Biochemist: How does a nanobody grip exposed strands where small, greasy side chains lie among acids and amides? That is the problem posed by this site on a UrcA family protein from Microvirga.

The target is: MMFRAVAATCLLLAAGHAIAAPEKPKPASALVITNAREVPATDVAIGANGRTVRVTKPLASQAKTTLKLPKMPGCVVAIAANFADQSSVQMDEFDVCKDRTIRFTD

The starting nanobody is: ELQLVESGGGLVQAGGSLTVSCAASGFRFEFATMGWSRQAPGKERELVAYINYTGSTNYEDTVKGRFTISRDNAKNTLYLQMNSLKPEDTAMYYCARLNWRRNAFDYWGQGTQVTVSG

Modelled complex:
């Protein structure tokens, strides 16, 4: 009389979709940066592990580049960019264990 | 938590100089676009100057050539050097951070009062 089939319904709704937990997360060693805006990015910087890494050239509209990251003890980087229209982007926390692509959009 | 603390305001004679400072915490200061705004009695708040993370600056026309915005990323500190002060520069001066999602300077400190006597 200790079995509650109803509780199993709640628990199993995720079982068919749940895959074994991934192995320990691995930070990306590089990021792909895409400028999907109509204006060039005049500077792009990544703050990672106490260092700043910069894209060496302006990133034209619709262009992409790959930026090597320093050795990462954790998952969080900061991202900054300036654009030719004098706008800017700042993301204080980006998870490089989950994503390896950054996309600037209008 | 984001904090901006202004200091260095005071009373100064017309034609004089004053530097105000802003201590920042709770965000990556080195990547922020930072600015100074001011609000004079009976007036709306206005952006006076801003500086982006690469060091490029912009100034409101009435202060251009007299005011200099600068930053010290090692100290998480923003500065406004004000020279050739005029009575119309009398205002509460606020350190501001750009909210990039809104493209607006809508994070402010408590302000520091600058009073220019003529």
């Amino acid at each position: 009389m200790m079995f509650r089939a109803v509780a199993a319904t709640c628990l199993l709704l995720a079982a068919g979709h749940a895959i074994a937990a991934p192995e320990k997360p691995k930070p990306a060693s590089a990021l792909v940066i895409t400028n999907a805006r109509e204006v060039p990015a005049t500077d792009v910087a990544i703050g990672a592990n106490g260092r700043t890494v910069r894209v060496t050239k302006p990133l034209a509209s619709q262009a992409k580049t790959t930026l090597k990251l320093p050795k990462m003890p954790g998952c969080v980087v900061a991202i900054a960019a300036n654009f030719a229209d004098q706008s800017s982007v700042q993301m204080d926390e980006f998870d490089v264990c989950k994503d390896r692509t950054i996309r600037f959009t209008d | 938590e984001l904090q901006l603390v202004e200091s260095g305001g005071g009373l100064v004679q017309a034609g004089g100089s004053l530097t105000v400072s802003c201590a920042a915490s709770g965000f990556r200061f080195e990547f922020a676009t930072m600015g100074w705004s001011r609000q004079a009695p009976g007036k709306e708040r206005e952006l006076v100057a801003y500086i982006n993370y690469t060091g490029s600056t912009n100034y409101e026309d009435t202060v251009k050539g007299r005011f200099t915005i600068s930053r010290d990323n090692a100290k998480n500190t923003l500065y406004l050097q004000m020279n050739s002060l005029k009575p119309e520069d009398t205002a509460m001066y606020y350190c501001a951070r750009l909210n990039w999602r809104r493209n607006a300077f809508d994070y402010w400190g408590q302000g520091t009062q600058v009073t220019v006597s003529g």

Structural biologist: Every structure and every statement about binding here comes from computation, not measurement. Residues are numbered sequentially along each chain, without an antibody scheme. Each mutant is built on, and compared with, the best design so far, the incumbent.

Biochemist: What does R28S/Y53F do?

Structural biologist: The modelled interaction gets much stronger, making this the incumbent. In CDR1, S28 only grazes target A78 and loses arginine's backbone hydrogen bond to Q90. In CDR2, F53 gives up tyrosine's hydrogen bonds but still covers target D43, A45 and A80 through N82. The ring may be what matters there, though neither substitution is isolated.

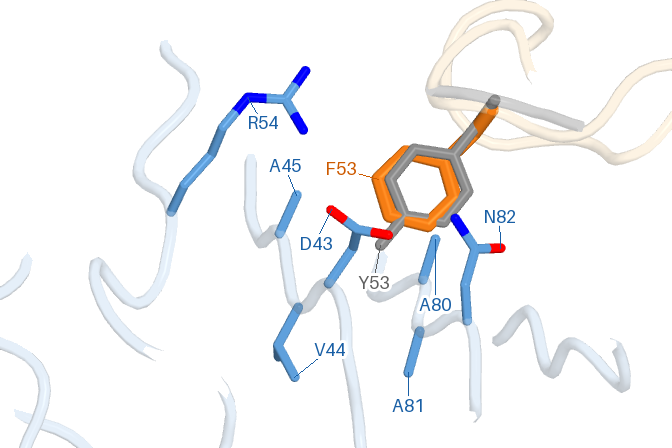
Y53F beside target D43, A45 and N82, with the old side chain gray, the new one orange and target residues blue. Throughout, dashed lines are the polar contacts of just the one model drawn; the description keeps to bonds found in a majority of the models.

Biochemist: And N52Y/F53W?

Structural biologist: It is predicted to weaken binding greatly. Binder N52 and F53 both lie against target N82, and with both enlarged, the nanobody cannot be placed reliably. Crowding in CDR2 is a plausible cause.

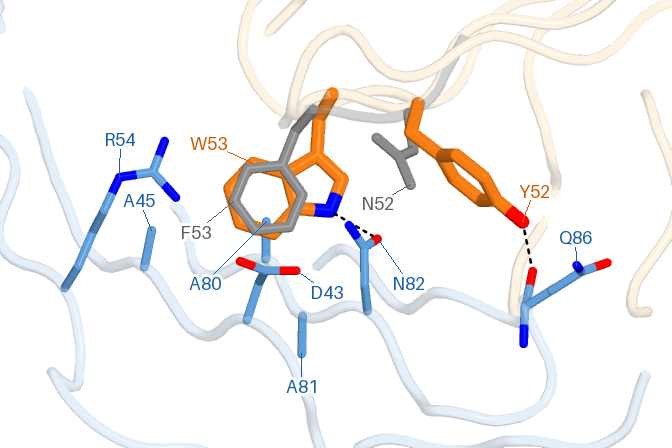
N52Y/F53W near target D43, A80 and N82.

Biochemist: What about A32S/W100N?

Structural biologist: That is expected to enhance affinity, and both are carried forward. Binder position 32 hardly reaches target Q90 either way. In CDR3, N100 retains tryptophan's contact with target V89 and its hydrogen bond to the Q90 backbone, while adding another to the S88 backbone. A small amide may suit this exposed strand, although A32S could contribute.

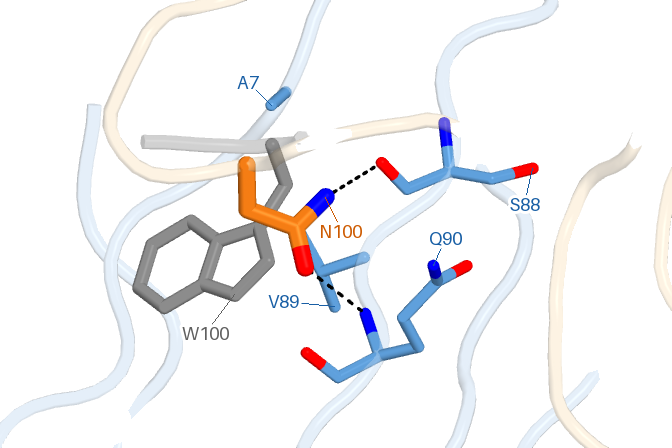
W100N by target S88, V89 and Q90, with the old binder laid onto the new pose.

Biochemist: How does F31H fare?

Structural biologist: Predicted binding is far weaker. F31, in CDR1, covers target A45, I46, G47, A78 and A80, whereas histidine yields no dependable pose. This largely nonpolar patch probably offers little to a more polar ring.

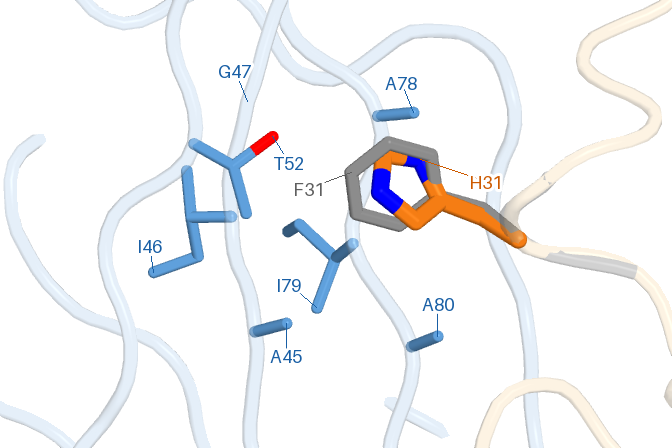
F31H laid onto the earlier design's pose, near target A45, G47 and A78.

Biochemist: And R97T/N103I, in CDR3?

Structural biologist: The modelled interaction gets weaker. T97 trades arginine's salt bridge with target D92 for a hydrogen bond to Q90, and I103 loses asparagine's bond to the target A7 backbone. The nanobody shifts, and its N100 lets go of the strand. Either substitution could be responsible.

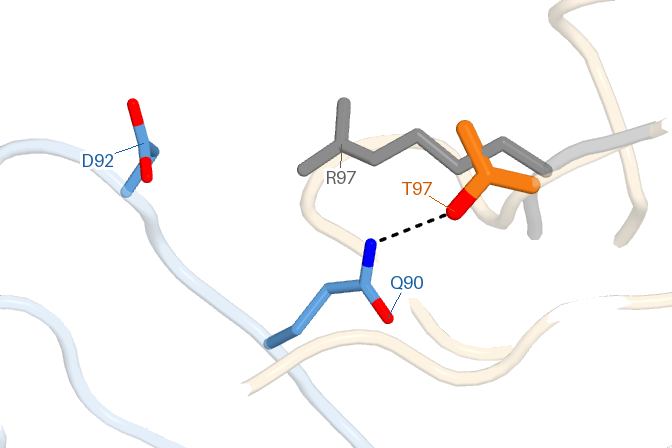
R97T beside target Q90 and D92.

Biochemist: What happens with F31T?

Structural biologist: It is expected to reduce affinity sharply. Threonine reaches target A78 and A80 but not A45, I46 or G47. The pose moves, and binder N52 and T54 lose their hydrogen bonds to target N82. Threonine seems too small to span the patch.

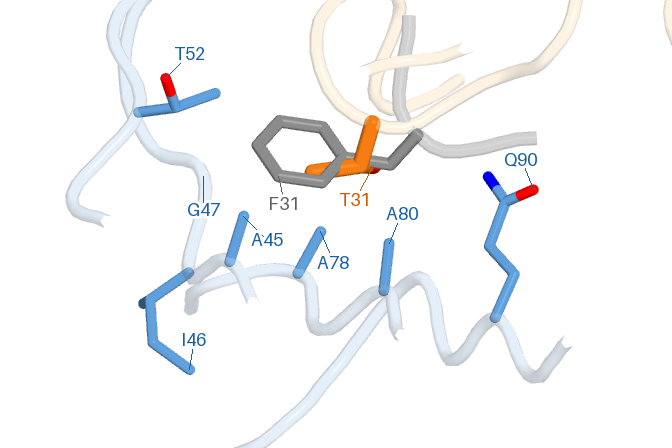
F31T among target A45, G47, A78 and A80.

Biochemist: And L98N?

Structural biologist: This is predicted to strengthen binding, and it joins the incumbent. Either residue at this CDR3 position bonds to target Q90 through its own backbone. Binder T33 gains a hydrogen bond to target S88 while binder N100 loses one, so the contacts don't clearly explain the gain.

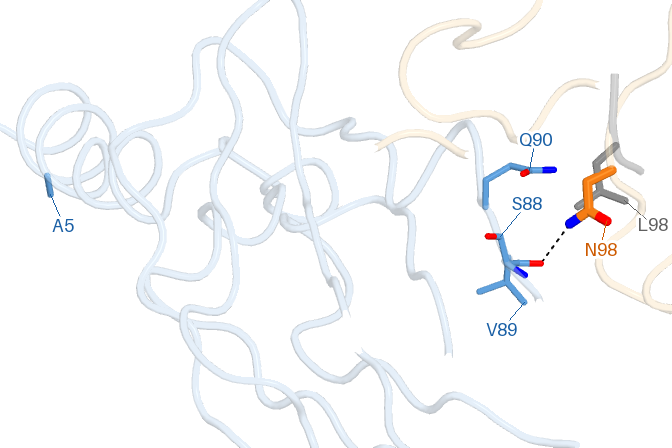
L98N near target S88, V89 and Q90.

Biochemist: What comes of Y50E/R97S?

Structural biologist: A much weaker modelled interaction, with no trustworthy pose. Y50, in CDR2, only skims target Q86, but binder R97 lies against target Q90 and pairs with D92. Removing a positive charge and adding a negative one may both be costly near the target's acids.

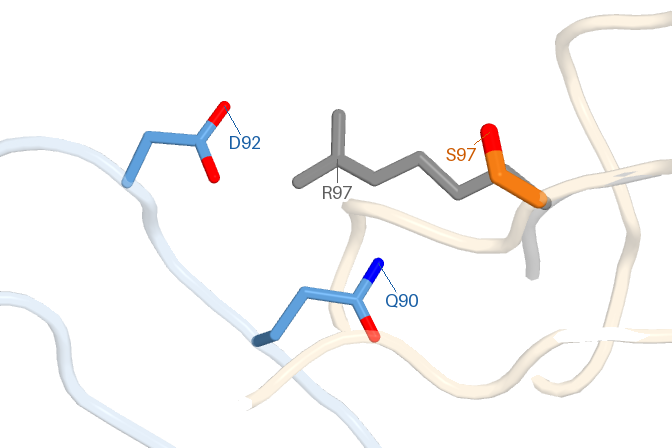
R97S laid onto the earlier design's pose, beside target Q90 and D92.

Biochemist: How about F31S?

Structural biologist: Expected affinity falls steeply, and the nanobody finds no reliable placement. Serine is small and polar, so it presumably cannot replace the ring's broad cover over target A45, G47, A78 and their neighbours.

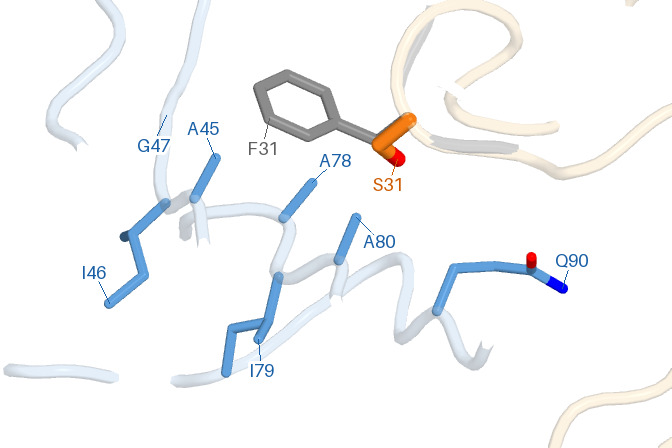
F31S laid onto the earlier design's pose, near target A45, G47 and A80.

Biochemist: And S28R/R97P?

Structural biologist: That mutant is predicted to weaken binding greatly. R28 adds contact with target A78 and D92, but P97 loses the salt bridge and has no lasting contact of its own. Proline may also distort CDR3, though I can't separate the two substitutions.

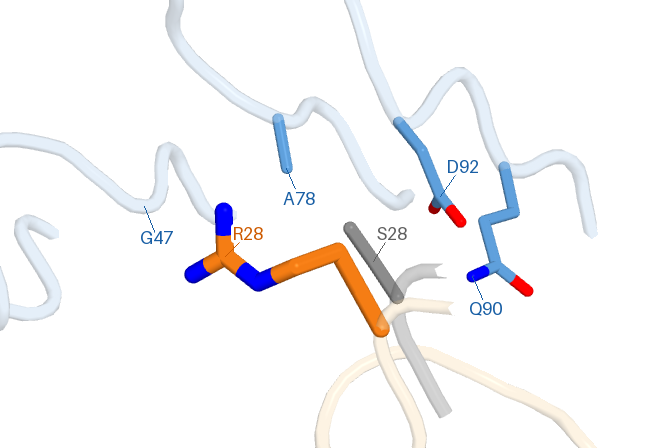
S28R near target A78, Q90 and D92.

Biochemist: What does S32L/N58T do?

Structural biologist: The modelled interaction gets far weaker. L32 presses against target Q90, M91 and D92, while T58 loses asparagine's faint contact with target Q86. The pose shifts, and binder T33 loses its bond to target S88. Leucine's bulk may displace CDR1, so more contact at one residue need not help overall.

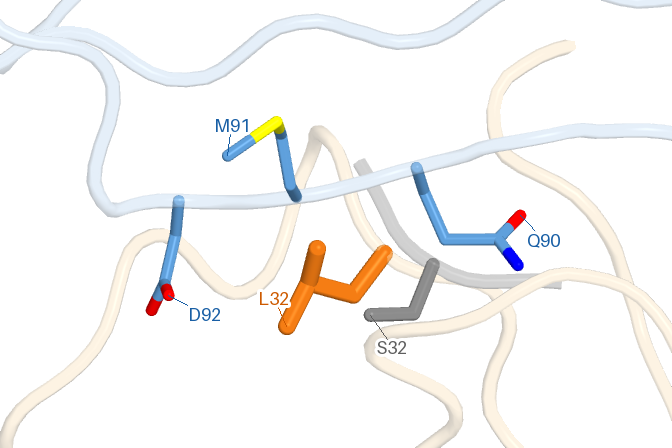
S32L beside target Q90, M91 and D92.

Biochemist: And N100L?

Structural biologist: It is expected to reduce affinity substantially. Leucine still touches target V89 and Q90, but its side chain cannot make asparagine's hydrogen bonds to the Q90 backbone and side chain. That suggests this position needs polar bonding as well as contact.

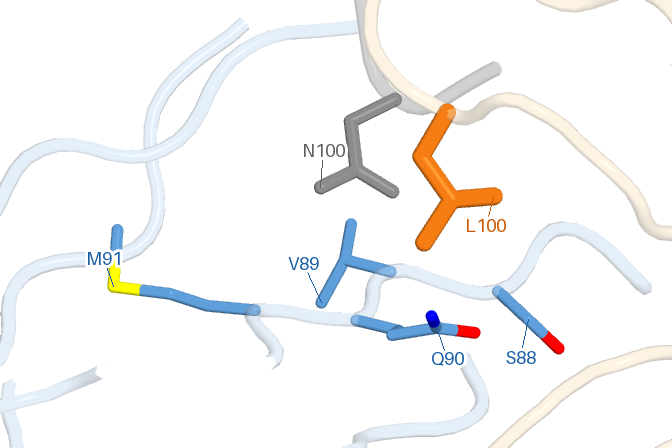
N100L beside target V89 and Q90.

Biochemist: What about S32T/F53S?

Structural biologist: Predicted binding weakens dramatically, and no convincing pose emerges. T32 adds a methyl where serine scarcely meets target Q90, while S53 removes the ring covering target A45, A80 and A81. I suspect the missing ring, but this pair can't establish that.

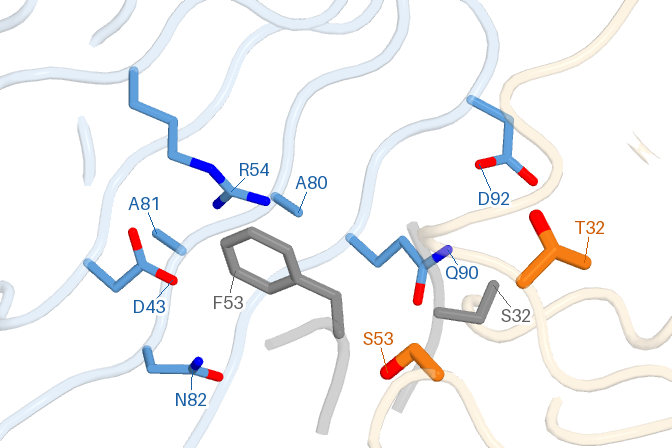
S32T/F53S with target D43, A80, N82 and Q90.

Biochemist: How does N98S/N100L compare?

Structural biologist: Its modelled interaction is much weaker than the incumbent's. S98 keeps the backbone bond to target Q90, but L100 again lacks the amide's hydrogen bonds. Since N100L alone does similar damage, it probably accounts for the drop.

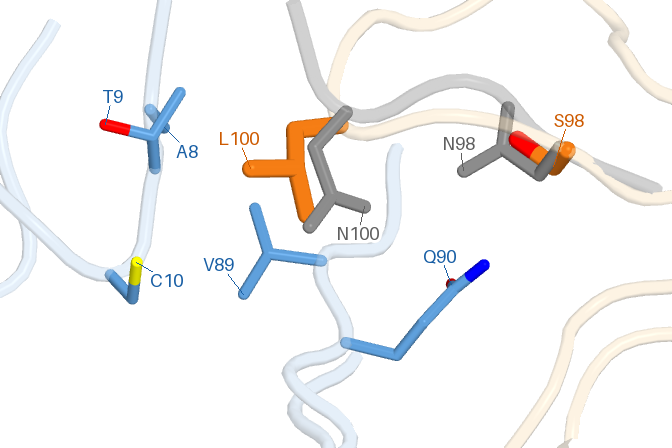
N98S/N100L near target V89 and Q90, with the old binder laid onto the new pose.

Biochemist: And F31Y/T33A?

Structural biologist: The pair is expected to reduce affinity greatly. In a shifted pose, Y31 moves toward target A48, N49 and G50, A33 lacks threonine's bond to target S88, and binder N52 leaves target N82. Adding one hydroxyl, removing the other, or both may upset the alignment.

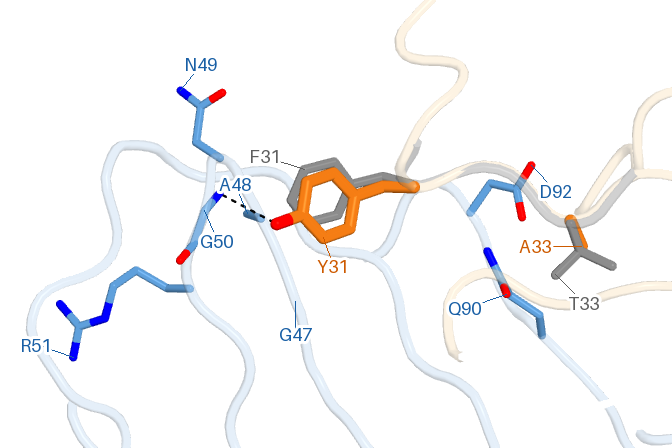
F31Y/T33A near target A48, G50 and Q90, with the old binder laid onto the new pose.

Biochemist: What happens with T33W/R97Y?

Structural biologist: Binding is predicted to weaken severely, with no credible placement. T33 bonds to target S88 and Q90, where tryptophan may be too bulky, and tyrosine cannot replace arginine's charge opposite target D92.

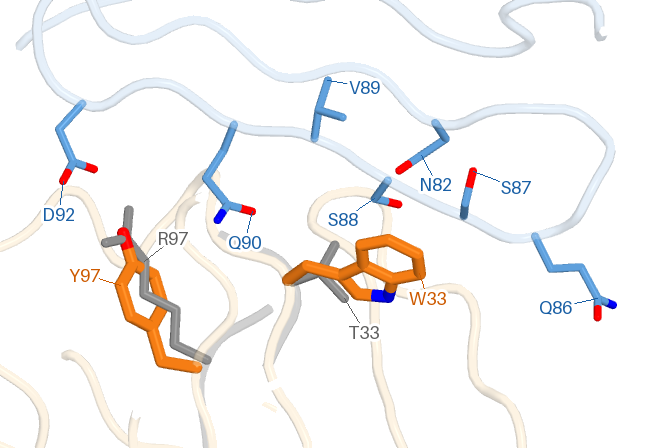
T33W/R97Y laid onto the earlier design's pose, near target S88, Q90 and D92.

Biochemist: Which design ranks highest overall?

Structural biologist: R28S/A32S/Y53F/L98N/W100N, which is predicted to bind far more strongly than the start, with a confidently modelled interface.

Its sequence is: ELQLVESGGGLVQAGGSLTVSCAASGFSFEFSTMGWSRQAPGKERELVAYINFTGSTNYEDTVKGRFTISRDNAKNTLYLQMNSLKPEDTAMYYCARNNNRRNAFDYWGQGTQVTVSG

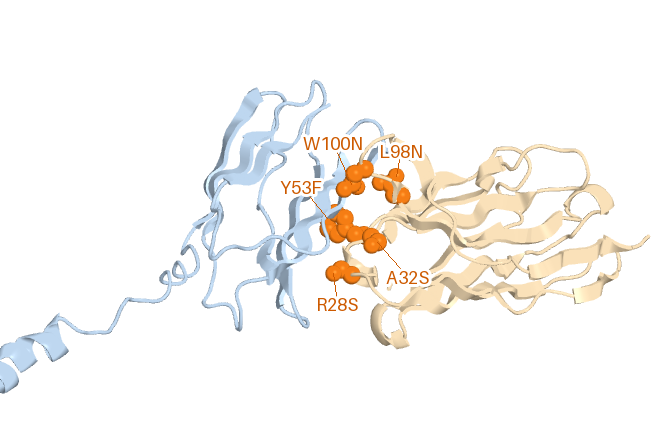
The whole final complex, target pale blue and binder pale orange, with side chains that differ from the start as orange spheres.

Biochemist: So what does this target want from a binder?

Structural biologist: The predictions favor phenylalanines at binder positions 31 and 53, lying over the target's alanine-rich surface, with the firmest evidence at 31. Around them they favor compact hydrogen-bonding side chains: N52 and T54 for target N82, T33 for target S88, and N100 for target Q90. Binder R97 supplies a positive charge for target D92, and asparagine is preferred to leucine at 98, for unclear reasons.

They disfavor smaller or more polar residues at 31 and leucine at 100. Judging only from paired substitutions, they also argue against losing R97 or the ring at 53, and against added bulk at 32, 33, 52 or 53.